The target is an anti-sigma factor antagonist from Cerasicoccus: MKLFDHLIQEKAQLEVKVLVSRLDASVCEEFKRYIDSLWAENLQQITLDMSSVHFIDSSGVGALIGIQKRWGRGTIMLRGVTSHVRSVIELLRLQREFTLLDE

The starting antibody Fv, with its heavy (HC) and light (LC) chains each numbered sequentially: VH: QVQLLESGGGLVQPGGSLRLSCAASGFIFDDDASSWVRQAPGKGLEWVSGILGEGLNAYYADSVKGRFTISRDNSKNTLYLQMNSLRAEDTAVYYCARDNEEDEGFSTFLYWGQGTLVTVSS VL: QSVLTQPPSASGTPGQRVTISCSGSSSNIGNIDVSWYQQLPGTAPKLLIYKNKERPSGVPDRFSGSKSGTSASLAISGLQSEDEADYYCSALDISPVTGVFGGGTKLTVL

Predicted starting complex, target first:
């Protein structure tokens, strides 16, 4: 059972695929550890493919914020954000912390 | 200058329906968050429903889910609450409320109407 | 039963400081800013505090807010008779996505 996957593209661009349907307390510690295992000083961009995620709770939001703060070099890109997750981001006014890519 | 004015309240029997309207003046409703908040006589405030965008991003308290529908018509600068299958516990003053644009939605209500009374009684 | 827990009442004498607590959870206050409302009898609520501690224009600086963990507090210093009202805390909850209020605190000025 694979919860996360990744690809490092040219110019040190990390793409992480979030394969869970629910980004909640049950997976957030593993999510943070997965991102930590991929950390490198030379990374130029981090993109999270959120297209499988249809639900997020406060733990999931906290994980995204924590990852963004650790990155600290502009916004993390979020691809394929679904309707519910987009609404949570907008209601929390987090649009300045993340770049929402259309897909 | 900014005003929200609710209308459509009244007396209705259990199982009946009402449609509440909230007309805005001094600003334009947009796709940002707006809510209905109610207060039963002698009770506290209860968030009922909120909308972000044109209805696909509508949310409801469990107590009204499936019975109430929030909508917004930006061309008429008006927020609506369609209330079906009304119950005695729905008796309350219903307020229209609008979040401040840069603050967290469904909770930072800078603008409030004066309320419209809904009474559900046989 | 409100999602956010407030004491049902509070009291003080003119000039004193009163605090009102609001307790929530990680799905609301723990990760999300708190707002406070004042409601005078027979009127709509009025925003008193937002972003945990910020005051809208026209709200006196004797009203202050704070947040720690999953709890928030409204403080009223220099208590005045016109402060006698009901006070509510509010936040966004994201599990499920709703607005939430505390049960309200009736403040009496003795």
């Amino acid at each position: 059972m694979k919860l996360f996957d990744h690809l490092i593209q040219e110019k040190a661009q990390l793409e992480v695929k979030v394969l869970v349907s629910r980004l909640d307390a049950s997976v957030c510690e593993e999510f943070k550890r997965y991102i930590d295992s991929l950390w490198a000083e030379n990374l130029q961009q981090i993109t999270l493919d959120m297209s499988s995620v249809h639900f997020i709770d406060s733990s999931g939001v906290g994980a995204l914020i924590g990852i963004q703060k650790r990155w600290g070099r502009g916004t993390i890109m979020l691809r394929g954000v679904t309707s519910h997750v987009r609404s949570v981001i907008e209601l929390l006014r987090l649009q300045r912390e993340f770049t929402l890519l259309d897909e | 200058q900014v005003q929200l004015l609710e209308s459509g309240g009244g007396l209705v029997q259990p199982g009946g329906s009402l449609r509440l309207s909230c007309a805005a003046s001094g600003f334009i409703f947009d796709d940002d968050a707006s809510s209905w908040v109610r207060q039963a006589p002698g009770k506290g405030l209860e968030w009922v429903s909120g909308i972000l965008g044109e209805g696909l991003n509508a949310y409801y308290a469990d107590s009204v889910k499936g019975r109430f529908t929030i909508s917004r018509d930006n061309s008429k600068n008006t927020l609506y609450l369609q209330m079906n299958s009304l119950r005695a516990e729905d008796t309350a003053v219903y307020y229209c409320a609008r979040d401040n644009e840069e603050d967290e939605g469904f909770s930072t209500f800078l603008y409030w109407g004066q309320g419209t009374l809904v009474t559900v009684s046989s | 039963q409100s999602v956010l827990t407030q004491p049902p009442s509070a009291s003080g004498t003119p000039g004193q400081r009163v605090t009102i607590s609001c307790s929530g959870s990680s799905s609301n206050i723990g990760n999300i800013d708190v707002s406070w409302y004042q409601q005078l009898p027979g009127t709509a609520p009025k925003l008193l505090i937002y972003k945990n501690k910020e005051r809208p224009s026209g709200v006196p600086d004797r009203f202050s807010g704070s947040k720690s963990g999953t709890s928030a507090s409204l403080a009223i210093s220099g208590l005045q008779s016109e402060d006698e009202a009901d006070y509510y805390c509010s936040a966004l909850d994201i599990s499920p996505v709703t607005g939430v209020f505390g049960g309200g605190t009736k403040l009496t000025v003795l």

Nothing here has been made or tested; all structures and binding effects are predictions.

LC V97 grazes target H84, V88 and L91. Is the LC V97S mutant predicted to bind better than the starting design, our baseline? No, it is predicted to bind far worse, with no reliable pose. Serine probably puts a polar group where this largely greasy patch favors carbon.

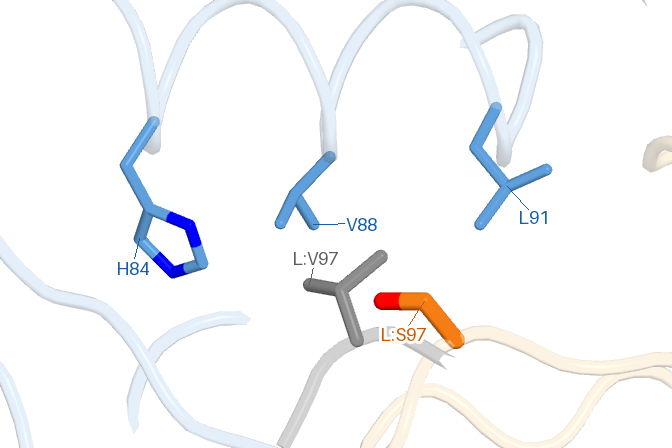
LC V97S beside target H84, V88 and L91, with the old side chain gray, the new one orange and the target blue. Here and below, any dashes link polar atoms that lie close in one sampled model; the text goes by what most predictions agree on, which may be fewer bonds.

LC L92 rests against the target's L91 and L92. Would LC L92F compromise the modelled hold? Yes, severely, in the prediction. No convincing complex forms, perhaps because a rigid ring cannot fit where leucine does.

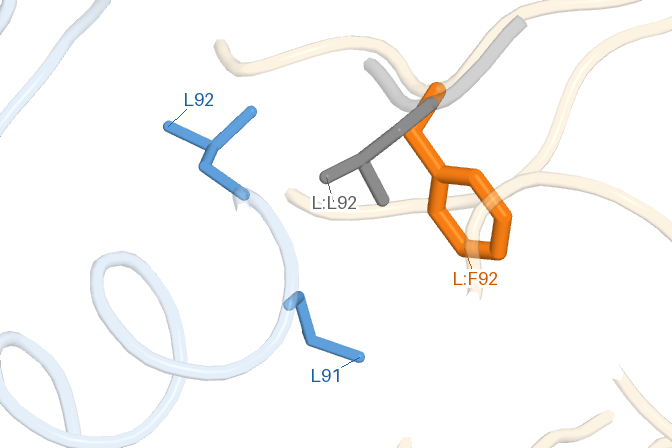
LC L92F overlaid on the baseline pose, with target L91 and L92.

Any benefit from HC F106V + LC N31D + LC L92K + LC S95G? F106 and LC L92 cover target L91, the latter also target L92; N31 brushes target S58, and S95 skims target F55, D57 and S58. The set is a large predicted liability and cannot be placed reliably. Losing two hydrophobic partners of L91 is a plausible cause, though no edit is isolated.

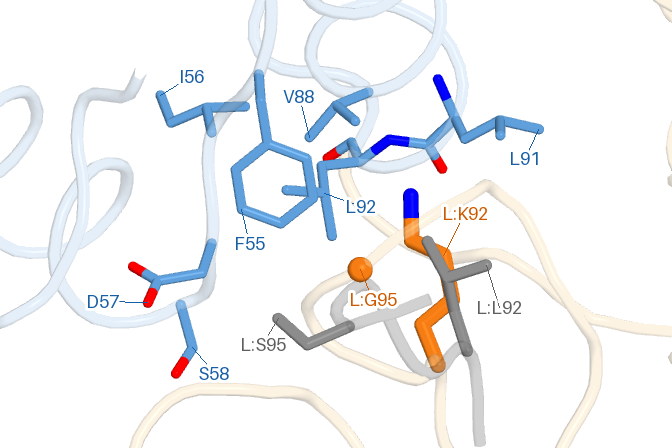
LC L92K and S95G overlaid on the baseline pose, near target D57, S58, L91 and L92.

LC K53 has no lasting contact with the target. Would LC K53N be expected to bind less well? No, it is predicted to bind about as well, and the baseline stays. Asparagine also stays clear of the target. HC L52 loses contact with target E90, apparently at little cost.

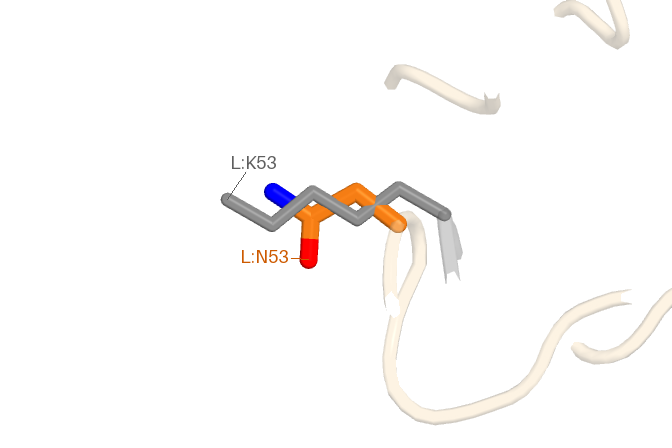
LC K53N, with no target residue near enough to draw.

Is HC N57S + HC D103G + HC G105A + LC I94L an improvement? N57 hydrogen-bonds to target S83 and S87, the backbones of D103 and G105 bond to target R93 and L91 respectively, and I94 lies against target D57, S58, V61 and V88. The prediction is a tie, so none is kept. Both backbone bonds survive, A105 adds packing on L91, and LC N31 settles against S58. But HC S57 only grazes S87, and L94 keeps just S58 and V88. Gains and losses may cancel.

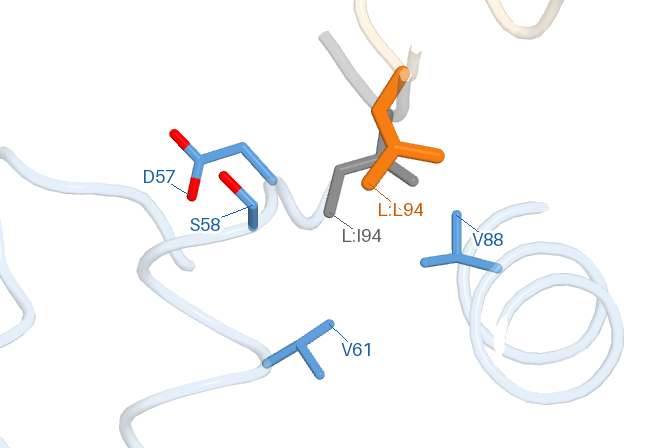
LC I94L with target D57, S58, V61 and V88.

Would HC D103G alone, at that backbone bond to target R93, loosen the computed hold? Unlikely: the hold is predicted to tighten, and this becomes the baseline. The bond persists, while HC L52 loses contact with target E90. The contacts don't explain the gain; glycine may let the loop bend more comfortably.

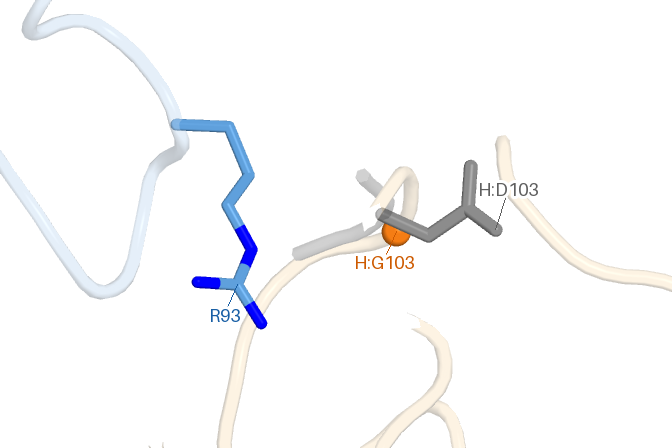
HC D103G with target R93.

Is anything gained from LC L92V, at the leucine lying on target L91 and L92? No predicted benefit, no harm, and it is not kept. The shorter valine only brushes target L92. LC S26 and N31 gain hydrogen bonds to target S58, while HC N57 and Y59 lose theirs to target S83 and H84, suggesting a compensating shift.

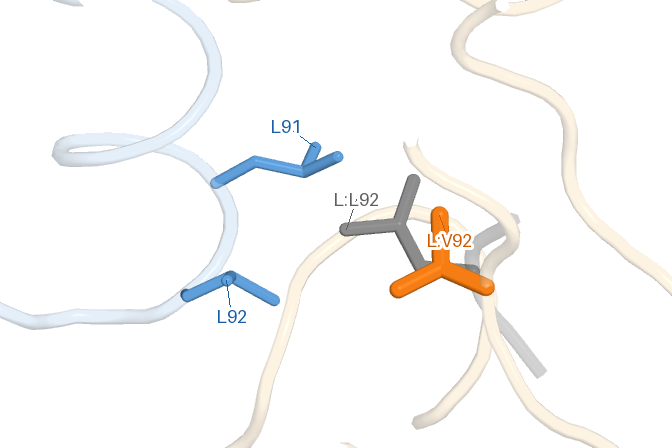
LC L92V with target L91 and L92.

HC G103 bonds to target R93 through its backbone. Is HC G103V predicted to bind less well? Yes, its modelled binding is weaker. The bond remains, and HC D99 even gains a salt bridge to R93, though HC Y59 loses its bond to target H84. Branched valine may restrict a backbone that benefits from glycine's freedom.

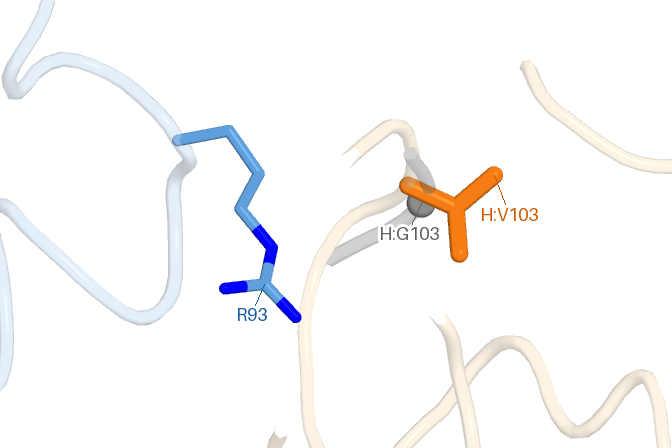
HC G103V with target R93.

Does HC D32A + HC F106Y + LC I29K + LC I94R beat the baseline? D32 forms a salt bridge with target R93, F106 covers target L91, I29 has no steady partner, and I94 meets target D57, S58 and V88. Predicted binding is far worse, with no trustworthy pose. Removing the salt bridge or forcing arginine against V88 could each contribute.

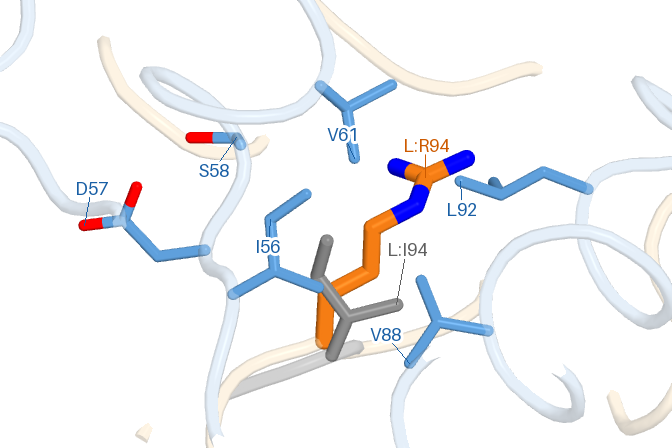
LC I94R overlaid on the baseline pose, near target D57, S58, V61 and V88.

HC G105 makes a backbone-to-backbone hydrogen bond with target L91. Would HC G105D weaken the predicted grip? Yes, drastically: the model finds no dependable pose. Alanine fit here in an earlier combination, so the likely trouble is a larger, charged group beside leucine.

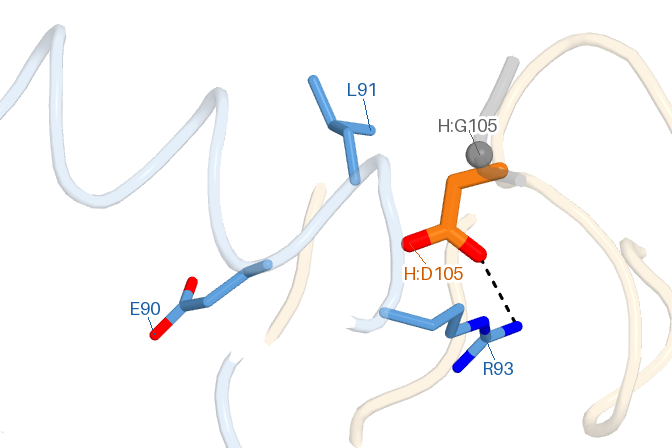
HC G105D with target E90, L91 and R93.

HC L52 leans on target S87 and L91. Any benefit from HC L52K? None; it is a predicted liability. Lysine still reaches L91 but brings positive charge near target R93, and HC E101 loses its backbone bond to that arginine. Repulsion probably outweighs the contacts LC I94 and S95 gain.

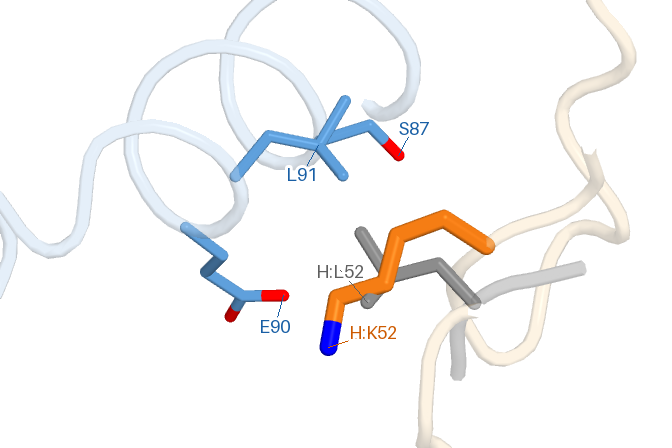
HC L52K with target S87, E90 and L91.

Would HC G103R + HC F106R + LC N28V + LC I94R be expected to bind less well? G103 bonds to target R93, F106 sits on target L91, N28 has no regular contact, and I94 touches target D57, S58 and V88. Yes, far less well by prediction, and the pose is unresolved. Three arginines seem ill suited to a greasy surface bordered by R93, though the blame can't be divided.

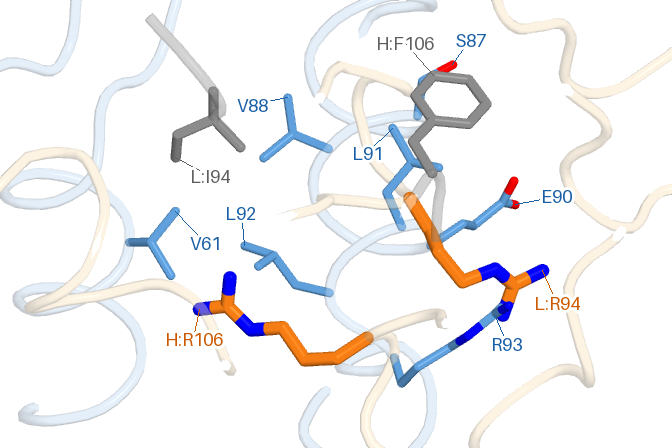
LC I94R and HC F106R overlaid on the baseline pose, near target V88, L91, L92 and R93.

Does LC L92Y, replacing the leucine against target L91 and L92, make a better predicted binder? No, a far worse one is predicted, with no credible placement. With phenylalanine failing and valine tolerated, this site seems too tight for a ring.

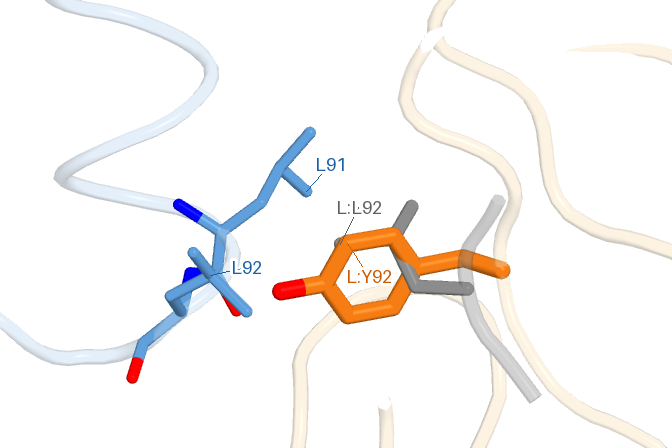
LC L92Y with target L91 and L92.

Would HC G105S, at the backbone bond to target L91, undermine the modelled hold? Yes, the predicted loss is large, and the pose becomes uncertain. Serine is only a hydroxyl larger than alanine, suggesting that this snug spot tolerates polar groups poorly.

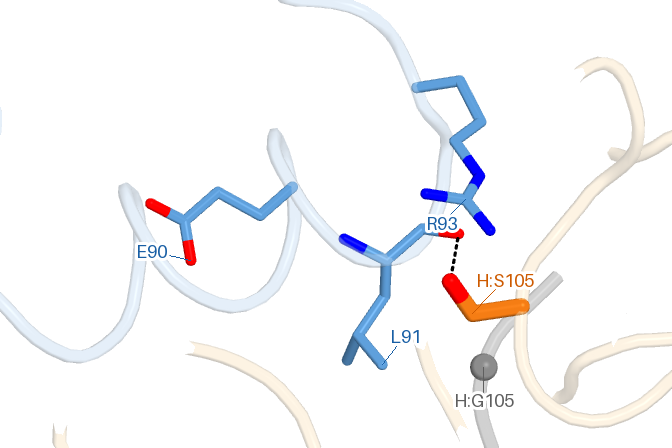
HC G105S with target E90, L91 and R93.

LC S95 lightly touches target F55, D57 and S58. Does LC S95G help? No, it is predicted to hurt. Glycine brushes only F55, while LC I94 slips off target V88 and HC N57 stops packing against target S87. Serine may steady the loop for its neighbor.

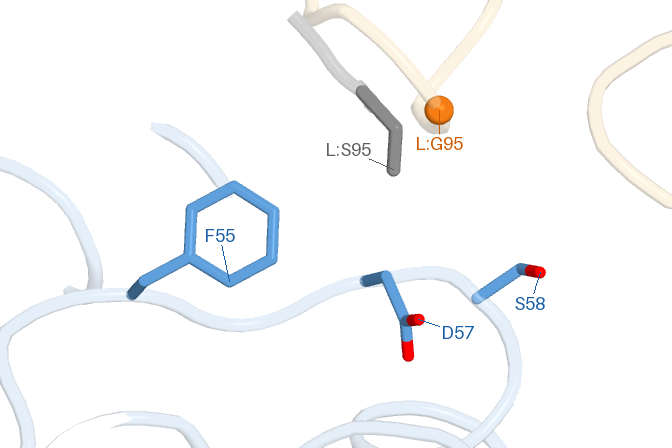
LC S95G with target F55, D57 and S58.

Is HC E101P + HC E104S + LC I94L + LC V97L predicted to bind less well? E101's backbone bonds to target R93, E104 lies on target L92, I94 meets target D57, S58 and V88, and V97 grazes target H84, V88 and L91. No, it is predicted to bind better and becomes the baseline. P101 keeps the bond, L94 keeps its partners, and S104 touches only lightly. L97 now sits firmly against all three of its neighbors, and LC N31 against S58, although HC N57 and Y59 lose bonds to target S83 and H84. Fuller packing at 97 and a stiffer loop from proline may help, but neither is tested alone.

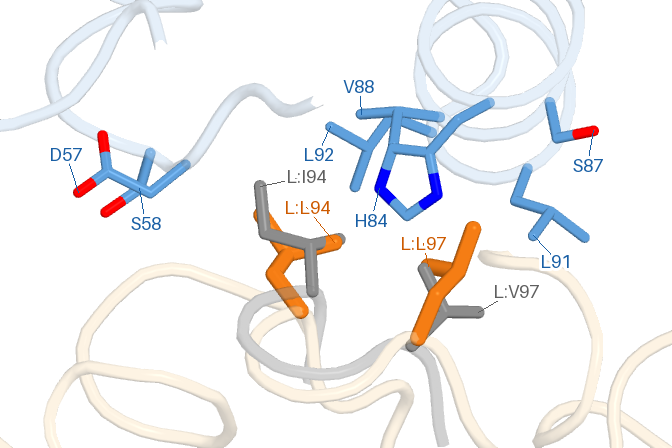
LC I94L and V97L with target D57, S58, H84, V88 and L91.

Does HC Y59F + LC I32F + LC L92E + LC L94I improve on that? Y59 hydrogen-bonds to target S87, I32 touches target L92, LC L92 covers both target leucines, and L94 meets target D57, S58 and V88. No, predicted binding falls sharply, with no convincing complex. Burying glutamate against leucines is one suspect, and losing the tyrosine hydroxyl is another.

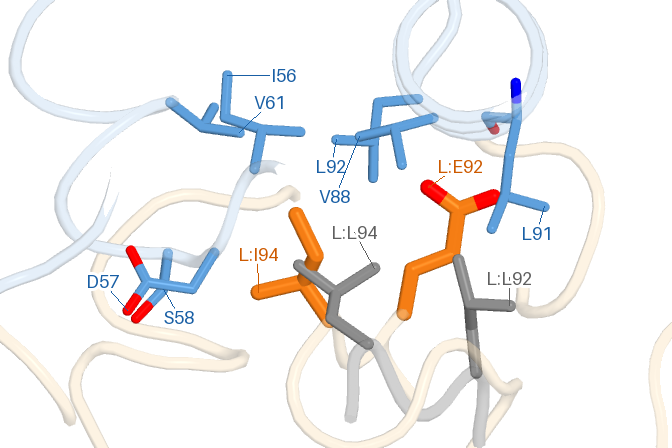
LC L94I and L92E with target D57, S58, V88, L91 and L92.

The best design carries HC E101P + HC D103G + HC E104S + LC I94L + LC V97L. It is predicted to bind far better than the start, with moderate confidence in the modelled interface: VH: QVQLLESGGGLVQPGGSLRLSCAASGFIFDDDASSWVRQAPGKGLEWVSGILGEGLNAYYADSVKGRFTISRDNSKNTLYLQMNSLRAEDTAVYYCARDNPEGSGFSTFLYWGQGTLVTVSS VL: QSVLTQPPSASGTPGQRVTISCSGSSSNIGNIDVSWYQQLPGTAPKLLIYKNKERPSGVPDRFSGSKSGTSASLAISGLQSEDEADYYCSALDLSPLTGVFGGGTKLTVL

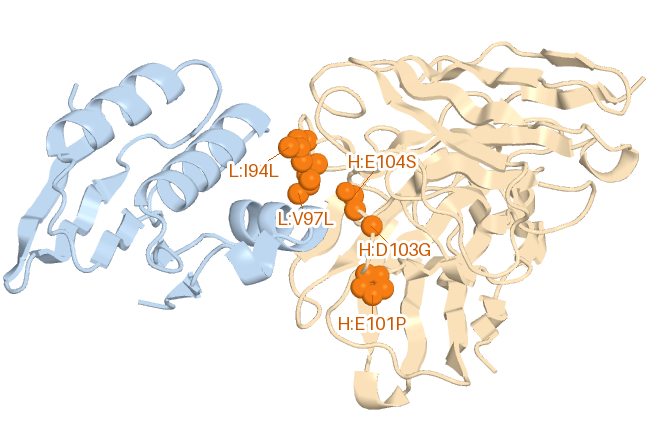
The final complex, target pale blue and binder pale orange, with changed side chains as orange spheres.

The predictions favor a hydrophobic cover over target V88, L91 and L92, supplied by HC L52 and F106 and LC I32, L92, L94 and L97. LC 92 suits a modest aliphatic side chain, and LC 97 a nonpolar one. Around this core, the favored design holds target R93 with a salt bridge from HC D32 and backbone bonds from HC 101 and 103, and target S87 with hydrogen bonds from HC N57 and Y59. Glycine does best at HC 103, and HC 105 needs to stay tiny and nonpolar for its backbone bond to L91.

The same predictions argue against rings at LC 92, serine at LC 97, polar groups at HC 105, glycine at LC 95, and positive charge at HC 52 beside target R93.